# Antibody Fv design against InvB

The target is the type III secretion apparatus protein InvB.

Target sequence: MHYNIAERLRKTLSNMGYPVESSQFDAHSTIEISFTNIPSLYFSVIDDRLWLWSALDWMDSSTFTSWGAELWEELQAALCWVVTGQPVLGQGSEGYELKALVDDHCFDEESRLEELLEGFYVLCVRLSDRFSQSR

Starting Fv, numbered sequentially along each chain: VH: QVQLQQPGAELVKPGASVKLSCKASGYTSVLYTMNWVKQRPGQGLEWIGNIFSGFDVTNYNERFKSKATLTVDTSSSTAYMQLSSLTSDDSAVYYCARRDISYGTLAYWGQGTLVTVSA VL: EIVMTQAAPSVPVTPGESVSISCRSSKSATDSDGYTYLYWFLQRPGQSPQLLIYRGSNRLSGVPDRFSGSGSGTAFTLRISRVEAEDVGVYYCLQTEGARFTFGAGTKLELK

Computed backbone of the complex, before any changes:
């Protein structure tokens, strides 16, 4: 099968009811999924690999000094269809990002990307609920 | 398993509105699409529309776009459909049905609410 | 807009016979991604619809192996071998396109 990650992603989002026509996605672009209760989630294709990630704009270094152990605890939860089985929390040039490298087998079944998205969403909700008011 | 609970019946007057509920229980995903389906007595199934709670996005069958309004209350795991400007053509059983991720279609159905619009 | 046609509104059957129920679509249910977005439901008298076959040919767990789905493109068939009394009801095909759903008009399976 020729390269089709972007097409598989658009199809899955369409089947979930996300407005595919309003999203532009190619090998150099990022799809944003907006939610009412958490920061946006993003899908990006980088070097023929799919990343799922969120910019946790509520997080700063004081989050770690106040809640480091609790944050570590939340990040131990397993996440299906991710290469490492867990997401990575890291600091980018403009802030903190929760990132997951999507497993190639995520595309073997049409349901797997939906399962990944739900797991990542649930984690983002828990992080926001538990830590976004940590001042 | 997932169970969808709907009231058994609603008796309403022409011109009024009614708000039908569908409460989910059992294991359910937090991102879900709830669908609504109409069935007039002795007739087939018509898809009305759906709502996806995570995206706050609705999709309607054009024939129902001015008739039905779909909402969801995530805190109570309850989806709602409001039917407006009721006429006798709206007398039917209304099902809620949830898409299952693995099957990709409507695997879980409520028992339906019989709406009777009487002059 | 997708139009689903089940040409036979009813099919009389004697218990033990085999029957086939047809479903045709105005638009291919076999998408360019290789998936088939065609499903079969049974609604028994007084009950909600229940899913029998997903993605054209896959039986749900608990569905007897006398039910089989086949077809591709715009033409699909549900076959019921050795019909039993419990198989009486209305059979609907369903096609999905993205988040949109279109039902066929139904085919009622009746005992002679």
């Amino acid at each position: 099968m020729h390269y089709n990650i972007a097409e598989r992603l658009r199809k899955t989002l369409s089947n979930m009811g996300y407005p595919v026509e309003s999203s532009q996605f190619d090998a150099h672009s990022t799809i944003e999924i907006s939610f009412t209760n958490i920061p946006s989630l993003y899908f990006s294709v980088i070097d023929d690999r799919l990343w799922l990630w969120s910019a946790l704009d509520w997080m700063d270094s004081s989050t770690f000094t106040s809640w480091g152990a609790e944050l570590w605890e939340e990040l131990q939860a397993a996440l299906c269809w991710v290469v490492t089985g867990q997401p990575v929390l890291g600091q980018g040039s403009e802030g903190y990002e929760l990132k997951a490298l999507v497993d190639d087998h995520c595309f073997d079944e049409e349901s797997r990307l939906e399962e990944l998205l739900e797991g990542f969403y649930v984690l983002c909700v828990r992080l926001s609920d538990r830590f976004s008011q940590s001042r | 398993q997932v169970q969808l609970q709907q009231p058994g019946a609603e008796l309403v007057k022409p011109g009024a509105s009614v708000k039908l509920s569908c409460k989910a229980s059992g294991y359910t995903s937090v991102l879900y699409t709830m669908n609504w389906v109409k069935q007039r007595p002795g007739q087939g199934l018509e898809w009305i529309g759906n709502i996806f709670s995570g995206f706050d996005v609705t999709n309607y069958n054009e024939r129902f776009k001015s008739k039905a309004t779909l909402t969801v209350d995530t805190s109570s795991s309850t989806a709602y459909m409001q039917l407006s400007s009721l006429t006798s053509d709206d007398s039917a059983v209304y099902y809620c049905a949830r898409r299952d991720i693995s099957y990709g279609t409507l695997a879980y159905w409520g028992q339906g609410t019989l709406v009777t619009v009487s002059a | 807009e997708i139009v689903m046609t089940q040409a036979a509104p009813s099919v009389p059957v004697t218990p033990g016979e085999s029957v086939s129920i047809s479903c045709r679509s105005s638009k291919s249910a076999t998408d360019s991604d290789g998936y088939t977005y065609l499903y079969w439901f049974l609604q028994r008298p007084g009950q909600s619809p229940q899913l029998l076959i997903y993605r054209g040919s896959n039986r749900l767990s608990g569905v007897p192996d006398r039910f089989s789905g086949s077809g591709s493109g715009t033409a699909f068939t549900l076959r019921i071998s050795r019909v039993e009394a419990e198989d009486v009801g209305v059979y609907y095909c369903l096609q999905t396109e993205g988040a949109r759903f279109t039902f066929g008009a139904g085919t009622k399976l009746e005992l002679k």

All structures and effects on binding described here come from computation, not experiment.

## Heavy-chain contacts

Round 1. With heavy L31Q/F55L/I101L, predicted binding comes out far weaker than for the starting design. Originally, heavy Leu31 packs on target Leu117, Glu118 and Tyr121, heavy Phe55 on target Tyr18, Ile33 and Phe35, and heavy Ile101 on target Ser111 and Glu114. The variant cannot be placed reliably, but a polar glutamine and a smaller leucine may suit the first two, largely hydrophobic, patches poorly.

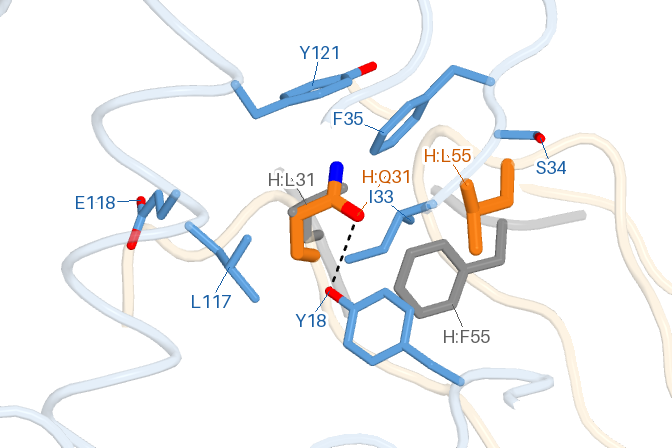
Heavy F55L and L31Q near target Tyr18, Phe35, Leu117 and Tyr121, with old side chains gray, new ones orange and target residues blue. Throughout, dashed lines are the polar contacts of just the one model drawn; the text follows the consensus of the predictions, so the two can differ.

Round 2. When it comes to heavy N59Y/R99Q/I101N, predicted binding gets much worse, and the starting design remains the current lead. The pose is again uncertain. Glutamine cannot keep the salt bridge from heavy Arg99 to target Glu114, a plausible cost, though the three changes cannot be separated.

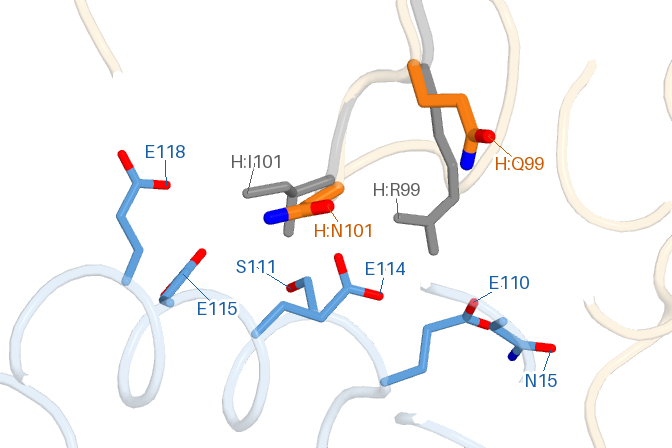
Heavy I101N and R99Q laid onto the earlier pose, near target Glu110, Ser111 and Glu114.

## CDR-H2 and the light-chain loops

Round 3. Predicted binding strength for heavy G54H with light A99G is higher than for the current lead, so both changes carry forward. Heavy Gly54 only grazed the target, whereas histidine packs on and hydrogen-bonds to target Tyr121, and its backbone bonds to target Thr36. Light Gly99 keeps alanine's backbone hydrogen bond to target Ser14. The new contacts suggest histidine as the main contributor, although it is not tested alone.

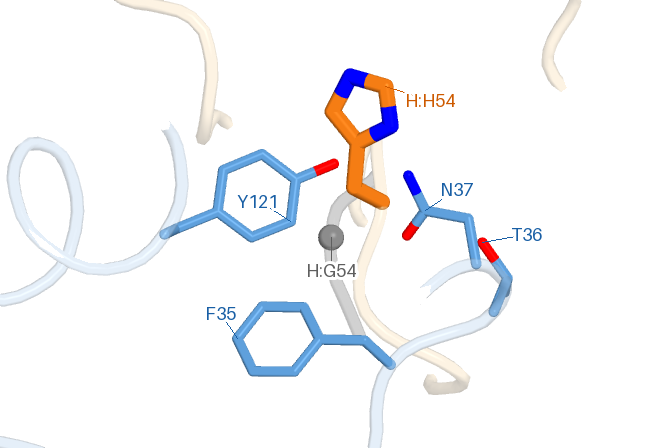
Heavy G54H beside target Thr36, Asn37 and Tyr121.

Round 4. Relative to the current lead, heavy F55Y with light G99N is predicted to strongly disfavor complex formation. Heavy Tyr55 keeps most of phenylalanine's partners but trades target Met16 for Pro19 and Ser34, while neighboring heavy Asp56, Val57 and Asn59 lose contacts. Light Asn99 rests on target Gly17 and gives up the backbone bond to Ser14. The added bulk may displace both loops.

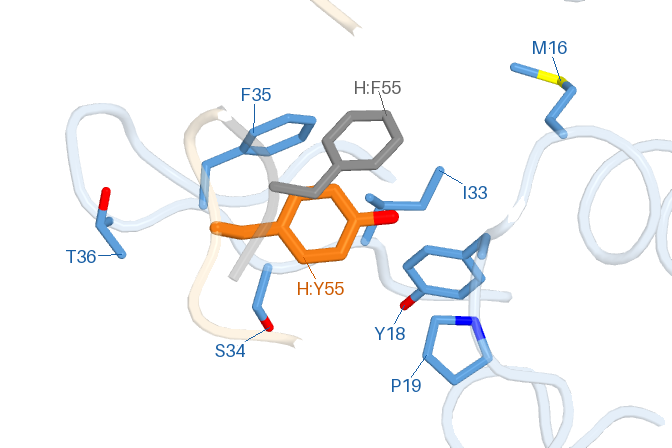
Heavy F55Y among target Met16, Tyr18, Pro19, Ile33 and Phe35.

Round 5. Heavy H54R with light Y35F/G99L makes the Fv bind much worse in the prediction. No dependable pose emerges. Arginine may not reproduce the fit of heavy His54 against target Tyr121, and leucine may crowd the backbone contact between light position 99 and target Ser14.

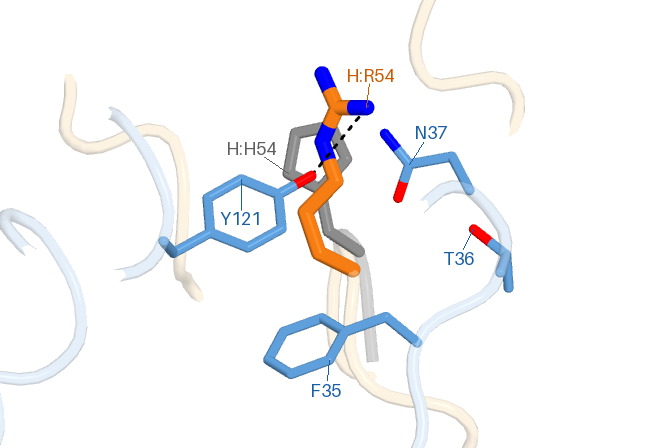
Heavy H54R near target Thr36, Asn37 and Tyr121.

Round 6. With light D33Y/Y37W, computed binding comes out far weaker than for the current lead. Light Tyr37 had packed on target Lys11 and Asn15 and hydrogen-bonded to the latter, with light Asp33 just brushing both. The new arrangement is unresolved, but larger rings may overfill this site, and tryptophan lacks tyrosine's hydroxyl.

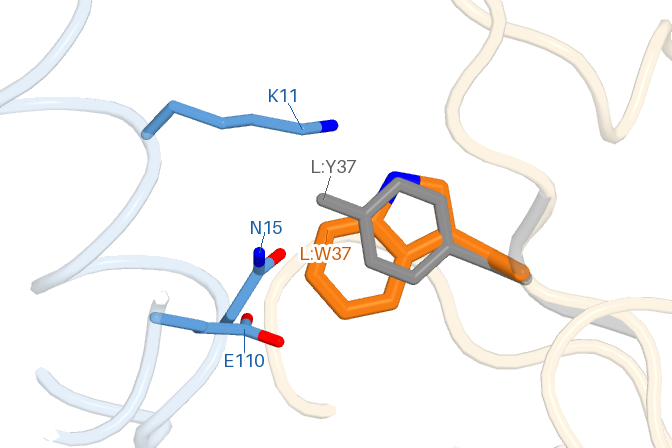
Light Y37W laid onto the earlier pose, near target Lys11, Asn15 and Glu110.

## CDR-H3 and the acidic helix

Round 7. For heavy I101R with light Y35F/G98D, predicted binding gets better, and this variant becomes the current lead. Heavy Arg101 keeps isoleucine's packing on target Ser111 and Glu114 and adds salt bridges to Glu114 and Glu118. Its long, positively charged side chain is a natural match for this acidic helix. Light Asp98 packs on target Ser14 and bonds through its backbone to Asn15, where glycine made little contact. Light Phe35 extends its packing from target Glu110 to Glu109, and heavy Arg99 gains a salt bridge to Glu110.

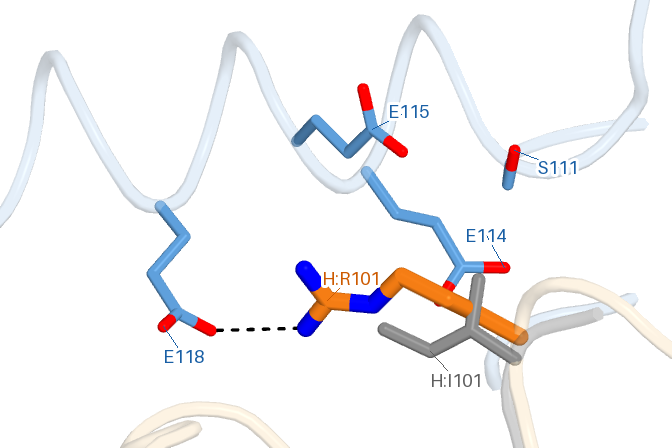
Heavy I101R beside target Ser111, Glu114 and Glu118.

Round 8. Binding strength for heavy S29R/R101I with light D98G is predicted to be lower than for the current lead. The two reversions remove the salt bridges of heavy Arg101 and the contacts of light Asp98. Heavy Arg29 forms its own salt bridge to target Glu118, which serine hardly reached, but this apparently does not compensate.

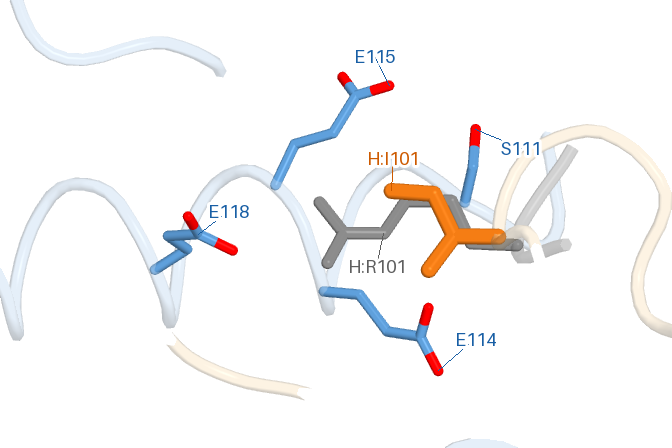
Heavy R101I near target Ser111, Glu114 and Glu118.

Round 9. Heavy R99H with light D31G/F35I is predicted to disfavor the complex heavily. Heavy His99, shorter than arginine and mostly neutral, loses the salt bridges to target Glu110 and Glu114. Light Gly31 loses aspartate's salt bridge to target Lys11, and light Ile35 only skims target Glu110. Removing charge pairs from both chains probably explains much of the drop.

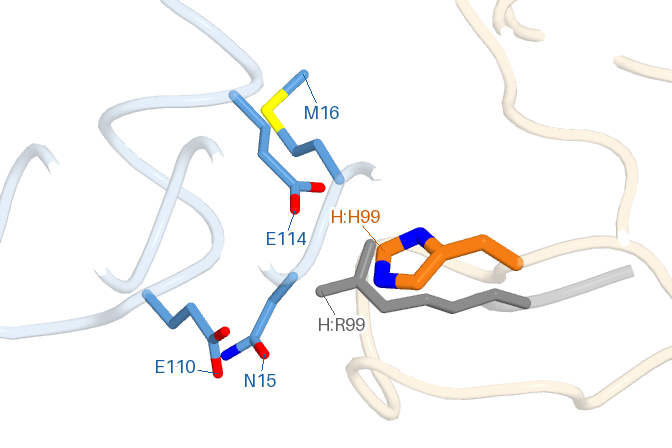
Heavy R99H near target Asn15, Glu110 and Glu114.

## CDR-H1 and CDR-H2

Round 10. Heavy L31H/F52Y makes the Fv a much worse predicted binder. Heavy His31 still touches target Glu118 and Tyr121, but loses leucine's packing on Leu117 and its backbone bond to Glu118. Heavy Tyr52 packs on target Met16 just as phenylalanine did, and heavy Arg99 loses its bridge to target Glu110. The result fits a preference for a nonpolar side chain at heavy position 31, though the added hydroxyl at 52 could also matter.

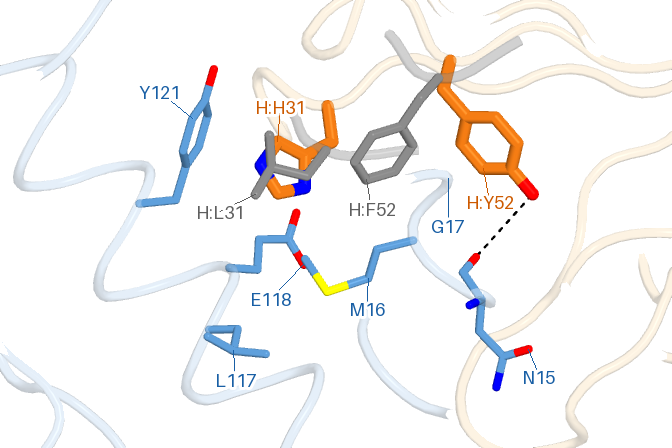
Heavy L31H and F52Y near target Met16, Leu117, Glu118 and Tyr121.

## The CDR3 loops and their neighbors

Round 11. With heavy N59Q/R99K and light G99P, modelled binding comes out far weaker than for the current lead. Heavy Lys99 keeps the salt bridges to target Glu110 and Glu114, so lost charge is not the explanation. Light Pro99, which has no backbone NH, packs on target Ser14 without glycine's hydrogen bond. Heavy Gln59 likewise swaps a bond to the backbone of target Gly17 for packing, and light Tyr37 loses its bond to target Asn15. These bonds may outweigh the salt bridges gained elsewhere.

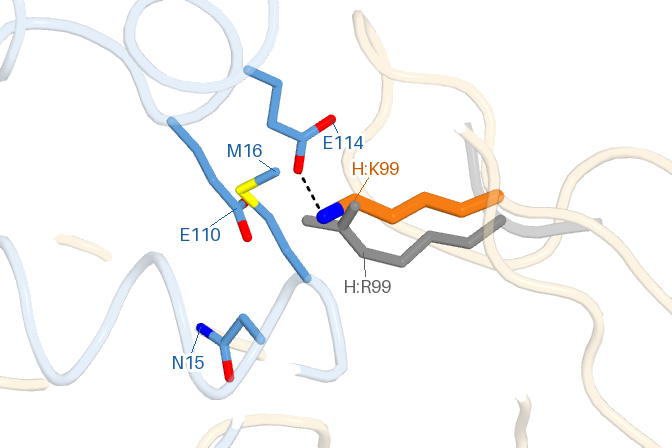
Heavy R99K beside target Glu110 and Glu114.

Round 12. When it comes to heavy R99H/G104R with light F35Y, predicted binding gets much worse. Heavy His99 and light Tyr35 make no stable target contact, giving up the salt bridges and packing of their predecessors. Heavy Arg104 bridges to target Glu110, which glycine barely reached, but a charge here does not appear to replace heavy Arg99.

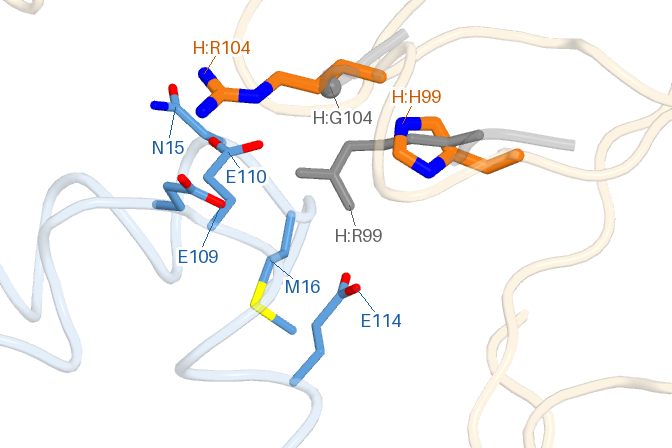
Heavy R99H and G104R near target Glu109, Glu110 and Glu114.

Round 13. Predicted binding strength for heavy S29W with light Y37L is lower than for the current lead. Heavy Trp29 finds no lasting contact, where serine had brushed target Glu118. Light Leu37 loses tyrosine's packing on target Lys11 and its hydrogen bond to Asn15. Together with round 6, this suggests that the site suits tyrosine's size and hydroxyl.

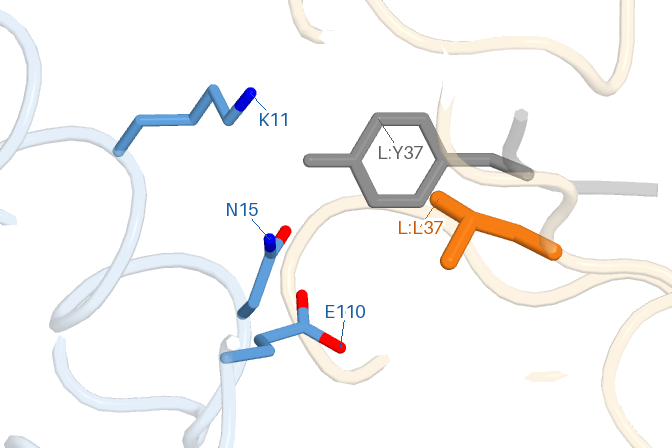
Light Y37L near target Lys11, Asn15 and Glu110.

Round 14. Relative to the current lead, heavy R101W with light D98E is expected to disfavor complex formation. Heavy Trp101 packs on target Glu114, Glu115 and Glu118 but cannot form arginine's salt bridges. Light Glu98 keeps the backbone bond to target Asn15 and adds a salt bridge to Arg10 and a hydrogen bond to Ser14. The lost charge at heavy position 101 is therefore the likelier cause.

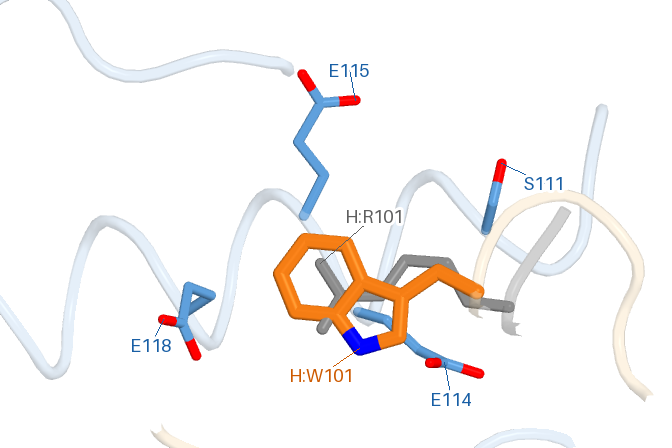
Heavy R101W beside target Glu114, Glu115 and Glu118.

## Across the heavy-chain loops

Round 15. Heavy L31D/R99I/S102A makes the Fv bind far worse in the model. Its placement is too uncertain to read contacts from. Aspartate would put a negative charge near target Glu118 in place of leucine's packing, and isoleucine cannot pair with target Glu110 or Glu114.

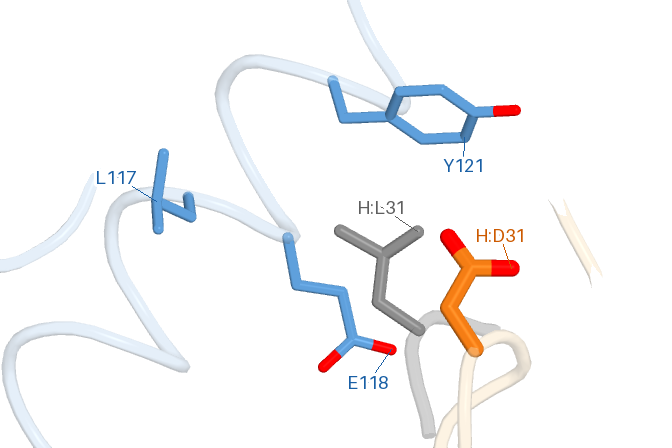
Heavy L31D near target Leu117, Glu118 and Tyr121.

Round 16. With heavy V30P/F52L/S102T, predicted binding comes out stronger than for the current lead, and all three changes are kept. Heavy Pro30 retains valine's packing on target Glu118 and Tyr121 and may stiffen the loop, although it loses the backbone bond to Glu118. Heavy Leu52 packs on target Gly17 and Tyr18 instead of Met16, while heavy Thr102, like serine, only grazes target Ser111. Nearby, heavy Leu31 reaches target Phe35, and heavy Thr33 and His54 gain bonds to the backbones of target Met16 and Thr36. Contacts with target Glu109 and Glu110 are lost, so a better seating of CDR-H1 and CDR-H2 is a possible explanation.

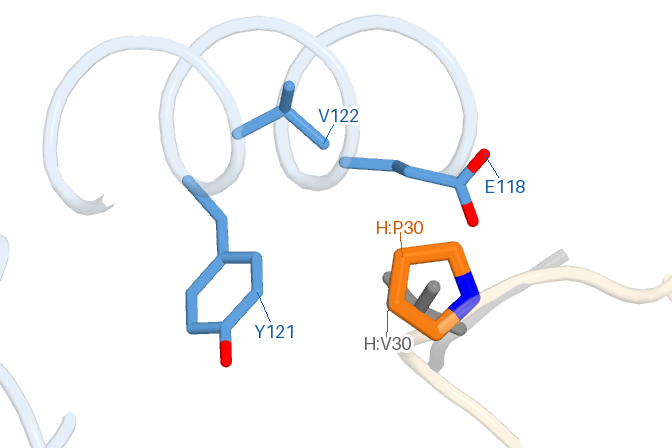
Heavy V30P near target Glu118, Tyr121 and Val122.

## The resulting design

The best design overall carries heavy V30P/F52L/G54H/I101R/S102T and light Y35F/G98D/A99G. It has a confidently modelled interface and is predicted to bind far better than the starting design.

Final sequence: VH: QVQLQQPGAELVKPGASVKLSCKASGYTSPLYTMNWVKQRPGQGLEWIGNILSHFDVTNYNERFKSKATLTVDTSSSTAYMQLSSLTSDDSAVYYCARRDRTYGTLAYWGQGTLVTVSA VL: EIVMTQAAPSVPVTPGESVSISCRSSKSATDSDGFTYLYWFLQRPGQSPQLLIYRGSNRLSGVPDRFSGSGSGTAFTLRISRVEAEDVGVYYCLQTEDGRFTFGAGTKLELK

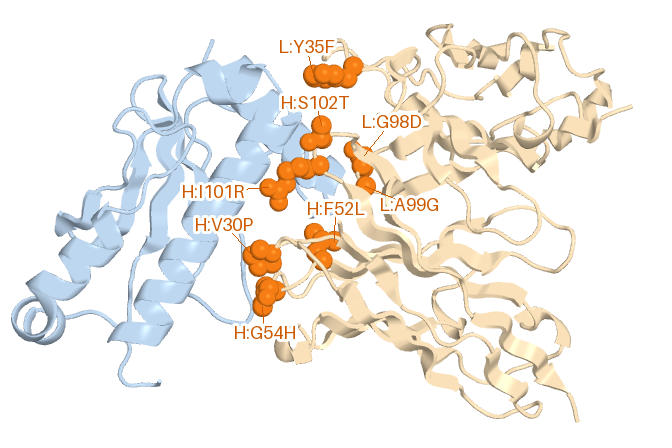
The whole final complex, with the target pale blue, the binder pale orange and side chains that differ from the start as orange spheres.

## What InvB wants from a binder

Every round combines several changes, so preferences at single positions are inferences.

On the target's hydrophobic surface around Tyr18, Phe35, Leu117 and Tyr121, the predictions favor nonpolar packing from heavy Pro30, Leu31, Leu52, Phe55 and Val57. Heavy His54 adds hydrogen bonds to target Thr36 and Tyr121.

Along the acidic helix they favor arginines, with heavy Arg99 pairing with target Glu114, heavy Arg101 with target Glu118, and light Arg55 with target Glu110.

From target Lys11 to Gly17, they favor an acid at light position 31 for Lys11, light Tyr37 for Asn15, and light Asp98 and a small residue at light 99 for Ser14. Heavy Thr33 and Asn59 bond to the target backbone here.

The predictions argue against polar or acidic residues at heavy 31, replacing heavy Phe55, either CDR-H3 arginine or light Tyr37, and anything larger than alanine at light 99. A salt bridge added elsewhere does not rescue the variants that give up these contacts.